Scientist: I want to learn what makes a nanobody better against a bacterial HEPN domain-containing protein, which may be one domain of a longer chain. Both chains are numbered sequentially from their first residue.
Target sequence: MNGSERDPLDPPLWLDDAEEDLRAALLFQERKDFAPRHACWYALQSAEKWLKGLTVLDQRTHQRTHNLRDLLPESADLSVSGADLDHLTAVGVAGRYPDAGSPPTFEDARRAVGLAGTIYDLVAAEFERRGAIN
Starting nanobody: QVQLQESGGGLVQAGGSLRLSCAASGSISGYFLWTWYRQAPGKQREWVATMFRSGSTTYASSVEGRFTLSRDNAKNTVYLQMNSLKPEDTAVYYCNLQQSGTQYWGQGTQVTVSS

Predicted starting complex, target first:
């Protein structure tokens, strides 16, 4: 029994971690005393983990990437545009280093958190449809 | 299609309490986020609180400790209990439900806190 060990090939564990990241993104989003890049980063992290959880469910593997379009599995019709995924990827990584281009705005953060919430809803519904969570 | 109806707003003195309700009807799948937002006159809409499908809740720092989300799944209704109200809480409160990638909004309920 592996009750005390975290198995990266256990798809529901990715969903738990992704929810924690979305909670962080929401908290950073409302804090005007923090730069918007923090909310964007956690929104990206959340979306990444939601999609990795679905990829692990399908293929029993996962990739180390922040590129959301690369994580979108062909087997799932998540009704999310590639352009939205590209945008979230871009704003999530944009503020990681001081030599990046323009830092994310508060509007970027609101959009990023909104999209992460959309991905949360779609992936959770897909997991439940497949019987992978209750 | 999902329709949302907020209720429970009104006029209350500072230090008082109100409970807002948001009832959902229509095609409810059970896989969604419930969020309350508020908007004061002349200000941008701000996030207040979110409930996840898991039942976990997260609150804006300005309301944490004073506001509490709860839900009744049988009635597809979420409640926002607002205690220790301040004049700064005066706003139109909007319920948002996100389901299957689509956001649904109520028409809002006015909360006015007098000093």
């Amino acid at each position: 029994m592996n009750g005390s060990e975290r198995d990266p090939l256990d798809p529901p564990l990715w969903l738990d971690d992704a929810e924690e990241d979305l909670r962080a993104a929401l908290l950073f989003q409302e804090r005007k005393d923090f730069a918007p890049r923090h909310a964007c980063w956690y929104a990206l992290q959340s979306a990444e983990k939601w999609l990795k959880g679905l990829t692990v469910l399908d293929q029993r593997t996962h990739q180390r990437t922040h590129n959301l379009r690369d994580l979108l599995p062909e087997s799932a019709d998540l009704s999310v545009s590639g352009a939205d995924l590209d945008h979230l990827t871009a704003v999530g990584v944009a503020g990681r280093y001081p030599d990046a281009g323009s830092p994310p705005t508060f509007e970027d953060a609101r959009r990023a958190v909104g999209l992460a919430g959309t991905i949360y809803d779609l992936v959770a519904a897909e997991f439940e449809r497949r019987g992978a969570i209750n | 299609q999902v329709q949302l109806q907020e209720s429970g707003g009104g006029l209350v003195q500072a230090g008082g309490s109100l409970r807002l309700s948001c009832a959902a009807s229509g095609s409810i799948s059970g896989y969604f986020l419930w969020t309350w937002y508020r908007q004061a006159p002349g200000k941008q809409r701000e996030w207040v609180a979110t409930m996840f499908r898991s039942g976990s809740t997260t609150y804006a720092s300005s309301v944490e400790g004073r506001f509490t989300l709860s839900r009744d799944n049988a009635k597809n209704t979420v409640y926002l209990q607002m205690n220790s109200l301040k004049p700064e809480d005066t706003a139109v409160y909007y319920c948002n439900l996100q389901q299957s990638g689509t956001q649904y909004w109520g028409q809002g309920t006015q909360v006015t806190v007098s000093s």
How does this starting design sit?

Colleague: Mostly against target helices. The binder's Phe52 lies among the target's Glu19, Leu22, Arg23, Leu26 and Tyr120, while its Trp47 covers Leu26, Leu27 and Glu30. Binder Tyr31 packs against Ala125 and Glu128 and hydrogen-bonds to Glu128, which also forms a salt bridge with binder Arg53. In CDR3, the backbones of Ser100 and Gly101 hydrogen-bond to the target's Asp121. None of these binders has been made or tested: structures and binding effects alike are computed.

Scientist: Start with Thr58Val. Thr58 packs on the target's Leu27. In terms of binding, is this mutant an improvement or a regression over the template?

Colleague: A predicted improvement, so it becomes the template. Val58 keeps the Leu27 contact, and the neighbouring Thr57 backbone gains a hydrogen bond to Arg23, though Ala60 loses its packing on Glu30. Probably valine, being less polar, suits leucine better.

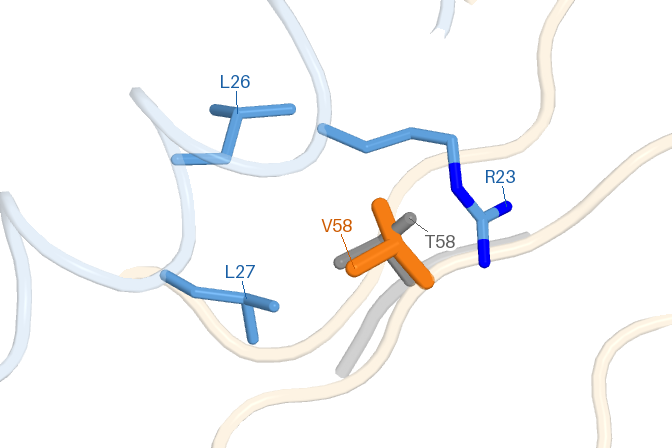
Close-up of Thr58Val, with the old side chain gray, the new one orange and the target's Arg23, Leu26 and Leu27 blue. In every panel, a dashed line is a polar contact in that particular model; only those that persist from model to model count as bonds in the text.

Scientist: Next, Tyr31Phe + Arg53Glu + Gln98Phe + Gly101Ala. Tyr31 packs on and hydrogen-bonds to Glu128, Arg53 reaches Ile133 and the backbone of Asn134, Gln98 hydrogen-bonds to Thr118, and Gly101 holds Asp121 through its backbone. Would you expect these edits to destabilise the complex?

Colleague: Yes, the complex is likely much destabilised, and the template stays. The model finds no reliable placement for the mutant, so its new contacts can't be read. One plausible factor is that Phe98 has no side-chain group to replace glutamine's hydrogen bond, but the four edits can't be separated.

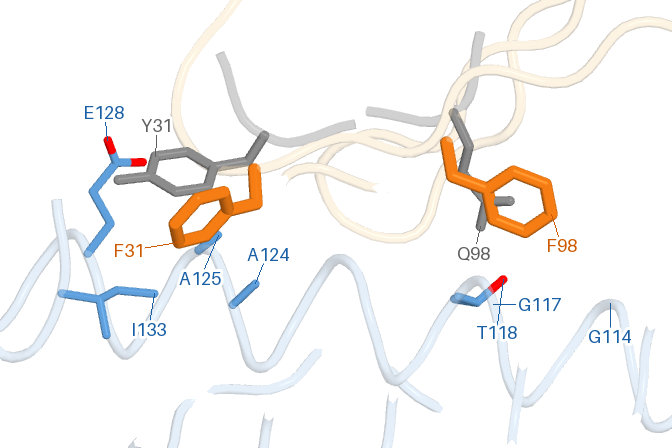
Close-up of Tyr31Phe and Gln98Phe, with target residues including Gly117, Thr118, Ala125 and Glu128.

Scientist: What would you expect Phe52Tyr + Ser56Thr + Thr57Gln + Ser100Asn to do to the strength of binding? Phe52 packs on Glu19, Leu22, Arg23 and Tyr120, Ser56 hydrogen-bonds to Glu19, and the backbones of Thr57 and Ser100 hydrogen-bond to Arg23 and Asp121.

Colleague: Probably weaken it severely; the template is unchanged. Again the prediction settles on no dependable pose. Tyrosine's added hydroxyl may fit poorly where phenylalanine sits, but that is only one of four edits.

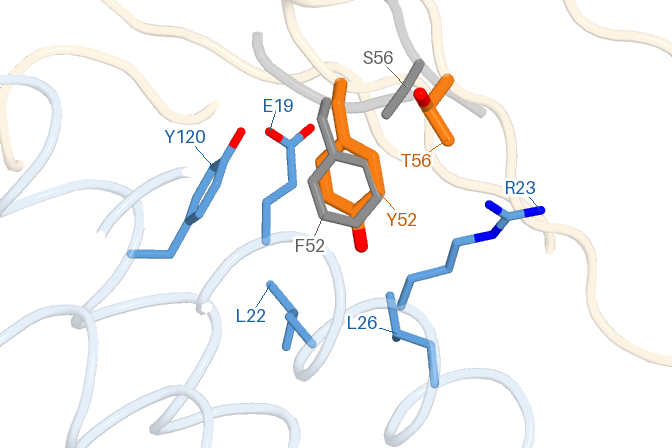
Close-up of Phe52Tyr and Ser56Thr, with the target's Glu19, Leu22, Arg23, Leu26 and Tyr120.

Scientist: Consider Ser29Arg + Tyr31Glu + Ser56Tyr + Thr57Ala. Ser29 only grazes Glu128; Tyr31 packs on Ala124, Ala125 and Glu128 and hydrogen-bonds to Glu128; Ser56 bonds to Glu19, and Thr57's backbone to Arg23. Improvement or regression?

Colleague: A predicted regression, so the template stands. Glu31 merely brushes Glu128, Arg29 does no more than serine did, and Ala57 has no lasting contact. Tyr56 swaps the Glu19 bond for packing on Arg23, and Phe52 gains Leu26. Like charges at binder Glu31 and target Glu128 probably repel, though the edits came together.

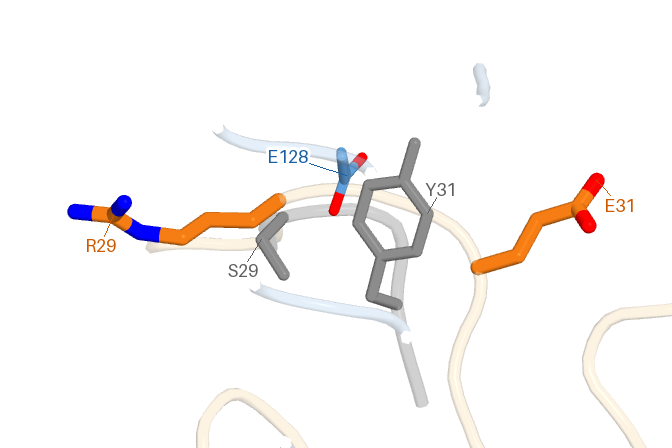
Close-up of Tyr31Glu and Ser29Arg near the target's Glu128, with the old binder laid onto the new pose.

Scientist: Would Tyr31Met + Phe52Lys + Ser100Arg destabilise the complex? Tyr31 still has its Ala124, Ala125 and Glu128 contacts, Phe52 its packing around Arg23 and Tyr120, and Ser100 its backbone bond to Asp121.

Colleague: Yes, the complex is likely much destabilised, and the template remains. No trustworthy pose emerges. Lys52 would replace an aromatic ring with a positive charge near the target's Arg23, a likely handicap, but the edit isn't isolated here.

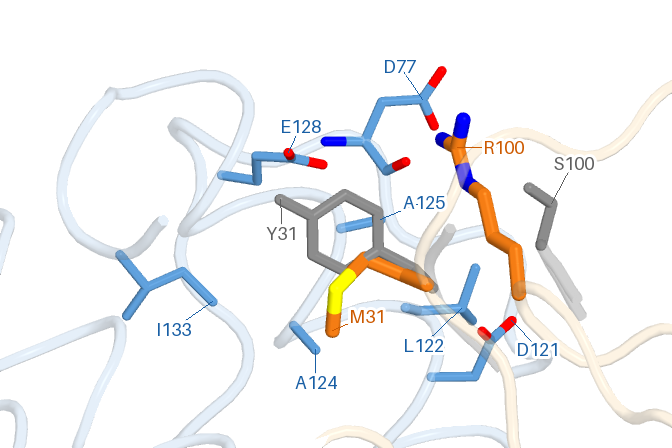
Close-up of Tyr31Met and Ser100Arg laid onto the earlier design's pose, with target residues including Asp121, Ala124, Ala125 and Glu128.

Scientist: And Tyr31Glu + Phe52Leu + Arg53Gly + Ser100Arg? The first three replace the Glu128 contacts, the packing on Glu19, Leu22, Arg23 and Tyr120, and the reach to Ile133 and Asn134. Ser100 bonds to Asp121 through its backbone. What happens to binding strength?

Colleague: It probably weakens, so the template is kept. Glu31 touches only Ala124, and Leu52 only Glu19 and Arg23. Gly53 and Arg100 keep their backbone bonds to Tyr120 and Asp121. Elsewhere, Val58 gains Leu26 and Gln98 the backbone of Gly117. Leucine probably covers this patch less well because it lacks an aromatic ring, though the loss is shared among four edits.

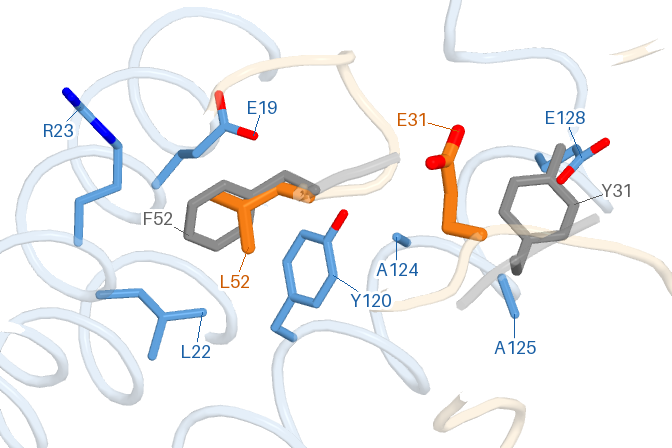
Close-up of Tyr31Glu and Phe52Leu, with target residues including Glu19, Leu22, Arg23, Tyr120 and Glu128.

Scientist: Now Tyr31Thr + Phe32Ala + Ser54Thr. Tyr31 has its usual packing and Glu128 bond, Phe32 skims Tyr120 and Asp121, and Ser54 hydrogen-bonds to Glu19. Is this mutant better or worse than the template?

Colleague: Better, by prediction, and it becomes the new template. Thr31 still packs on Ala124 and Glu128, and Ala32 skims Tyr120. Thr54 keeps the Glu19 bond and adds packing there, plausibly through its extra methyl group. Ser29 now bonds to Glu128, Phe52 reaches Leu26, and Arg53 packs on Tyr120 but loses Asn134; Leu33 loses Gly117. The gain belongs to the set.

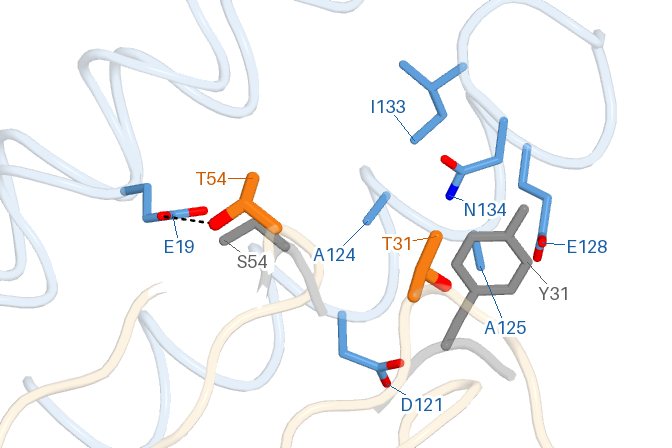
Close-up of Tyr31Thr and Ser54Thr, with target residues including Glu19, Ala124, Ala125 and Glu128.

Scientist: Take Ser100Ile alone. Ser100 meets Asp121 through its backbone. Would you expect the edit to destabilise the complex?

Colleague: No, stability likely stays about the same, and the template isn't replaced. Ile100 keeps the backbone bond, and Thr31 additionally packs on Ala125. Since the contact doesn't depend on the side chain, a change there is probably tolerated.

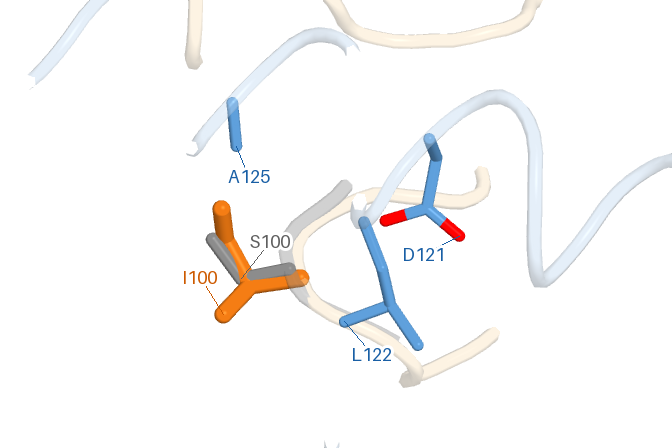
Close-up of Ser100Ile, with the target's Asp121, Leu122 and Ala125.

Scientist: Another single edit, Phe52Arg. Phe52 now packs on Glu19, Leu22, Arg23, Leu26 and Tyr120. What does it do to binding strength?

Colleague: Probably weakens it greatly; the template holds. The mutant has no pose worth reading, but here the loss belongs to one edit. A charged arginine likely can't replace the ring against the leucines and Tyr120, and it sits near the target's own Arg23.

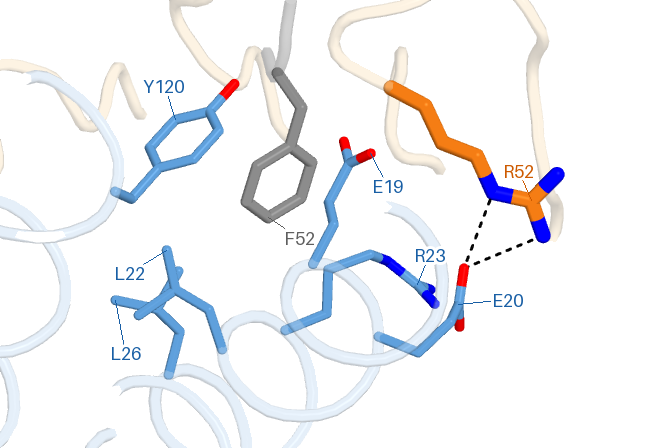
Close-up of Phe52Arg, with target residues including Glu19, Leu22, Arg23, Leu26 and Tyr120.

Scientist: Try Thr31Asn + Thr54Ser + Ser56Gly + Gln99Lys. Thr31 packs on Ala124 and Glu128, Thr54 bonds to and packs on Glu19, Ser56 now bonds to Arg23, and Gln99 skirts Asp121. Improvement or regression?

Colleague: Neither; it is predicted to perform on par, so the template stays. Asn31 only skims Glu128, Ser54 keeps its bond but not its packing, Gly56 lightly touches Glu19 and Arg23, and Ser29 loses its Glu128 bond. Lys99 comes near Asp121 and Glu128, and its positive charge may offset some of those losses.

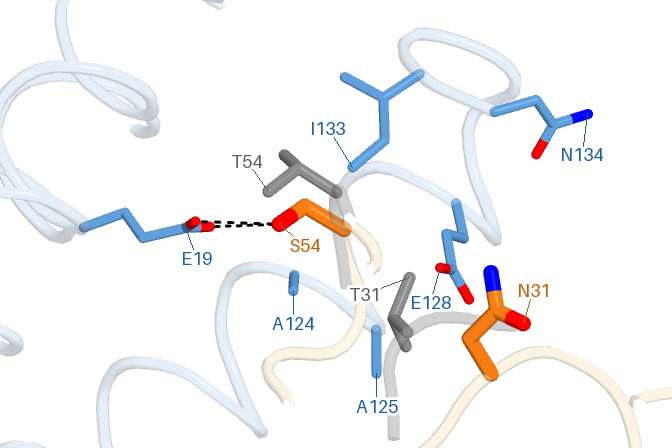
Close-up of Thr31Asn and Thr54Ser, with target residues including Glu19, Ala124, Ala125 and Glu128.

Scientist: Would Ser29Gly + Arg53Met + Gly101Asp destabilise the complex? Ser29 bonds to Glu128, Arg53 packs on Tyr120 and Ile133 with a backbone bond to Tyr120, and Gly101's backbone bonds to Asp121.

Colleague: Yes, the complex is likely much destabilised, and the template is retained. The model can't place this mutant with confidence. Asp101 would set a negative charge near the target's Asp121, a probable source of repulsion, but the three edits remain entangled.

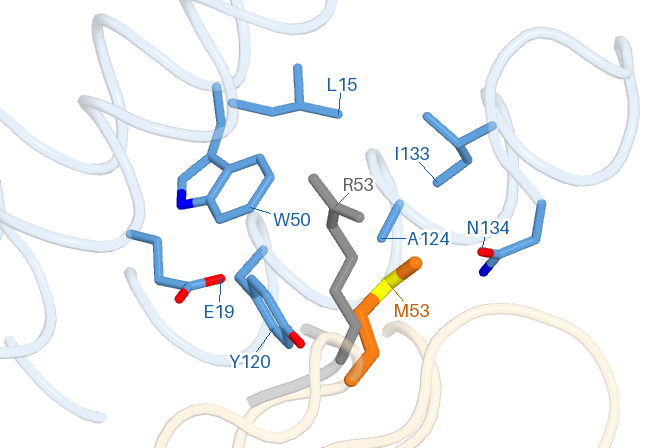
Close-up of Arg53Met laid onto the earlier design's pose, with target residues including Glu19, Tyr120, Ala124 and Ile133.

Scientist: What about Ser29Asn + Ser56Asp + Val58Ala + Gly101His? Ser29 bonds to Glu128, Ser56 to Arg23, and Gly101's backbone to Asp121, while Val58 packs on Arg23 and Leu27. How does binding strength change?

Colleague: It probably drops sharply, leaving the template in place. No interface can be read with confidence. Ala58 is smaller than valine and likely offers less surface to Leu27, but nothing here singles it out.

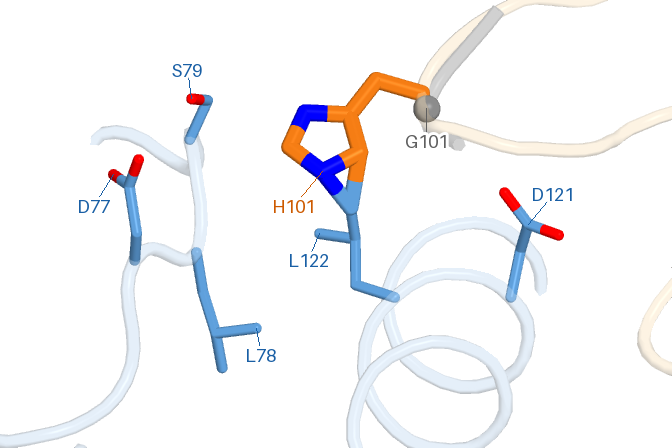
Close-up of Gly101His, with target residues including Asp77, Ser79, Asp121 and Leu122.

Scientist: Next is Gly30Leu + Gln98Asn + Gly101Ala. Gly30 grazes Glu128, Gln98 bonds to Thr118 and packs on Asp121, and Gly101's backbone bonds to Asp121. Better or worse than the template?

Colleague: Far worse, by prediction, so the template stays. Leu30 still only grazes Glu128. Asn98 makes light contact with Gly117, Thr118 and Asp121, and Ala101 trades its backbone bond for packing on Leu122. Asparagine is shorter than glutamine, which may explain the lost Thr118 bond, but not necessarily the whole decline.

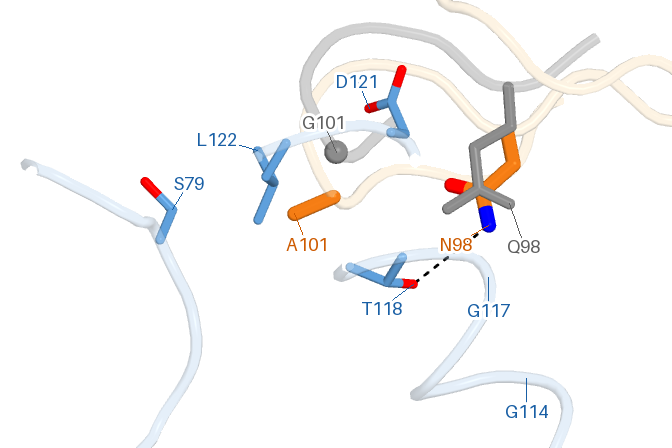
Close-up of Gly101Ala and Gln98Asn, with target residues including Gly117, Thr118, Asp121 and Leu122.

Scientist: Thr50Glu, then, on its own. Thr50 packs on Leu26. Does it destabilise the complex?

Colleague: Yes, the complex is likely much destabilised, and the template is unchanged. Glu50 still packs on Leu26, so the contact list doesn't explain the size of the loss. A charge pressed against a nonpolar leucine is a plausible cost.

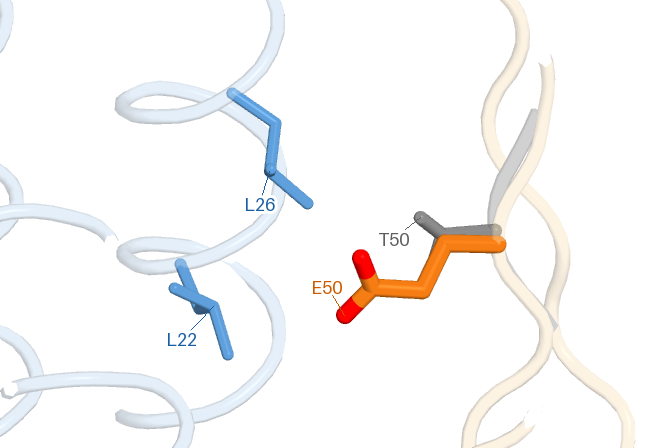
Close-up of Thr50Glu, with the target's Leu22 and Leu26.

Scientist: Consider Thr31Ser + Phe52Trp + Ser56Ile + Thr102Ile. Thr31 packs on Ala124 and Glu128, Phe52 fills its five-residue patch, Ser56 bonds to Arg23, and Thr102 skims Asp121. What is the effect on strength?

Colleague: Probably a large weakening; the template survives. The predicted pose is too uncertain to interpret. Tryptophan is aromatic but bulkier than phenylalanine and may not fit this patch, though three other edits share the result.

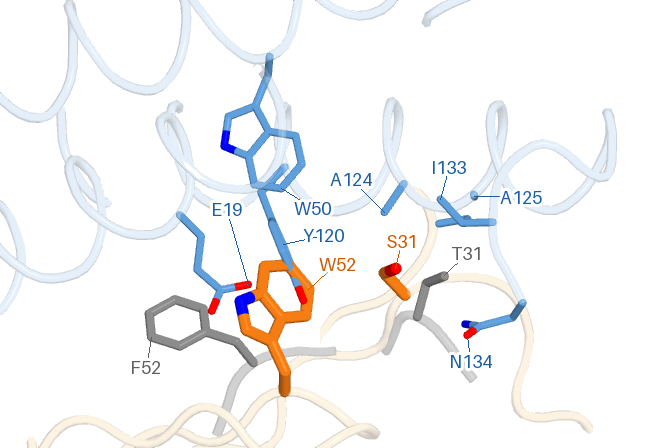
Close-up of Phe52Trp and Thr31Ser laid onto the earlier design's pose, with target residues including Glu19, Tyr120, Ala124 and Ala125.

Scientist: Now Gly30Ser + Thr31Tyr + Phe52Leu + Ser100Ala. Gly30 grazes Glu128, Thr31 packs on Ala124 and Glu128, Phe52 has its full patch, and Ser100 its backbone bond to Asp121. Improvement or regression?

Colleague: A predicted regression, so the template stands. Tyr31 gains contacts with Tyr120, Ile133 and Asn134, and Arg53 forms a salt bridge with Glu19, but Leu52 loses Leu26 and Tyr120. Ser30 still grazes Glu128, and Ala100 keeps its backbone bond. The missing ring at 52 may outweigh the gains, though the edits aren't separated.

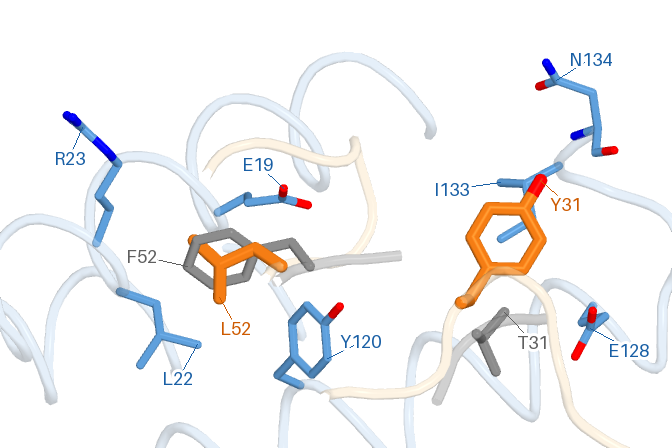
Close-up of Thr31Tyr and Phe52Leu, with target residues including Glu19, Leu22, Arg23, Tyr120 and Glu128.

Scientist: Would Ser29Thr + Arg53Phe + Ser100Leu + Thr102Val destabilise the complex? Ser29 bonds to Glu128, Arg53 packs on Tyr120 and Ile133 with a backbone bond to Tyr120, Ser100's backbone holds Asp121, and Thr102 skims Asp121.

Colleague: No, the complex is likely stabilised, and this mutant becomes the template. Phe53 keeps Arg53's contacts and adds Ala124; its nonpolar ring probably suits Tyr120, Ala124 and Ile133. Leu100 keeps its backbone bond and Val102 its light touch, while Thr29 only grazes Glu128 and Phe52 loses Leu26. Credit belongs to the four together.

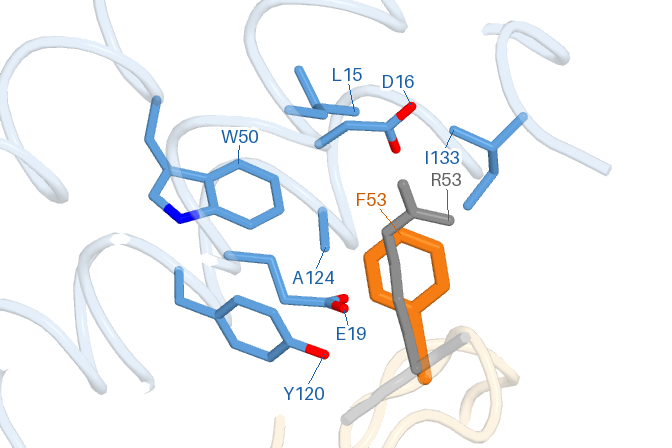
Close-up of Arg53Phe, with target residues including Glu19, Tyr120, Ala124 and Ile133.

Scientist: That is the last mutant. Which design is best overall?

Colleague: This last template, predicted to bind far better than the starting design, with a confident interface. It carries Ser29Thr, Tyr31Thr, Phe32Ala, Arg53Phe, Ser54Thr, Thr58Val, Ser100Leu and Thr102Val.
Final nanobody: QVQLQESGGGLVQAGGSLRLSCAASGSITGTALWTWYRQAPGKQREWVATMFFTGSTVYASSVEGRFTLSRDNAKNTVYLQMNSLKPEDTAVYYCNLQQLGVQYWGQGTQVTVSS

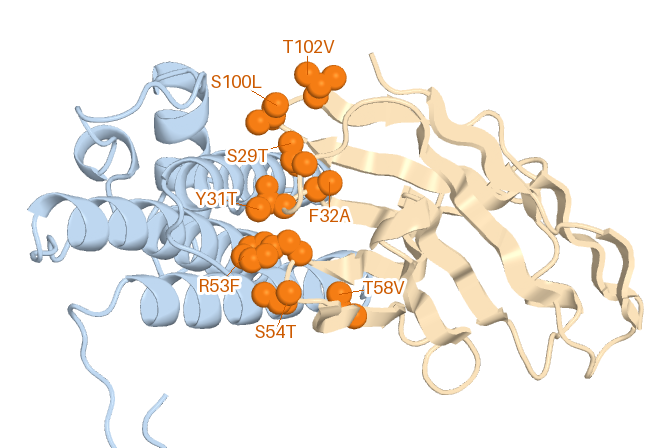
The whole final complex, with the target pale blue, the binder pale orange and the side chains that differ from the start shown as orange spheres.

Scientist: So what does this target want from a binder?

Colleague: The predictions favor phenylalanine at binder position 52, against Glu19, Leu22, Arg23 and Tyr120. Arginine alone is predicted to be very damaging there, and every set replacing Phe52 falls behind. Nearby, valine at 58 suits Leu27, and position 50 should avoid glutamate against Leu26. Trp47 covers Leu26, Leu27 and Glu30, but no edit tests it.

At 54, a small hydroxyl side chain serves Glu19; threonine adds packing, though serine returns in a set that performs on par. At 53, phenylalanine looks promising beside Tyr120, Ala124 and Ile133, but its benefit isn't isolated. At 31, threonine appears in the best design, while glutamate near Glu128 appears only in weaker sets.

In CDR3, keep Gln98 for Thr118 and Gly101 for its backbone bond to Asp121: every set changing either is predicted to be far worse, though never through that edit alone. Position 100 is more forgiving, since its backbone makes the contact; isoleucine alone changes little.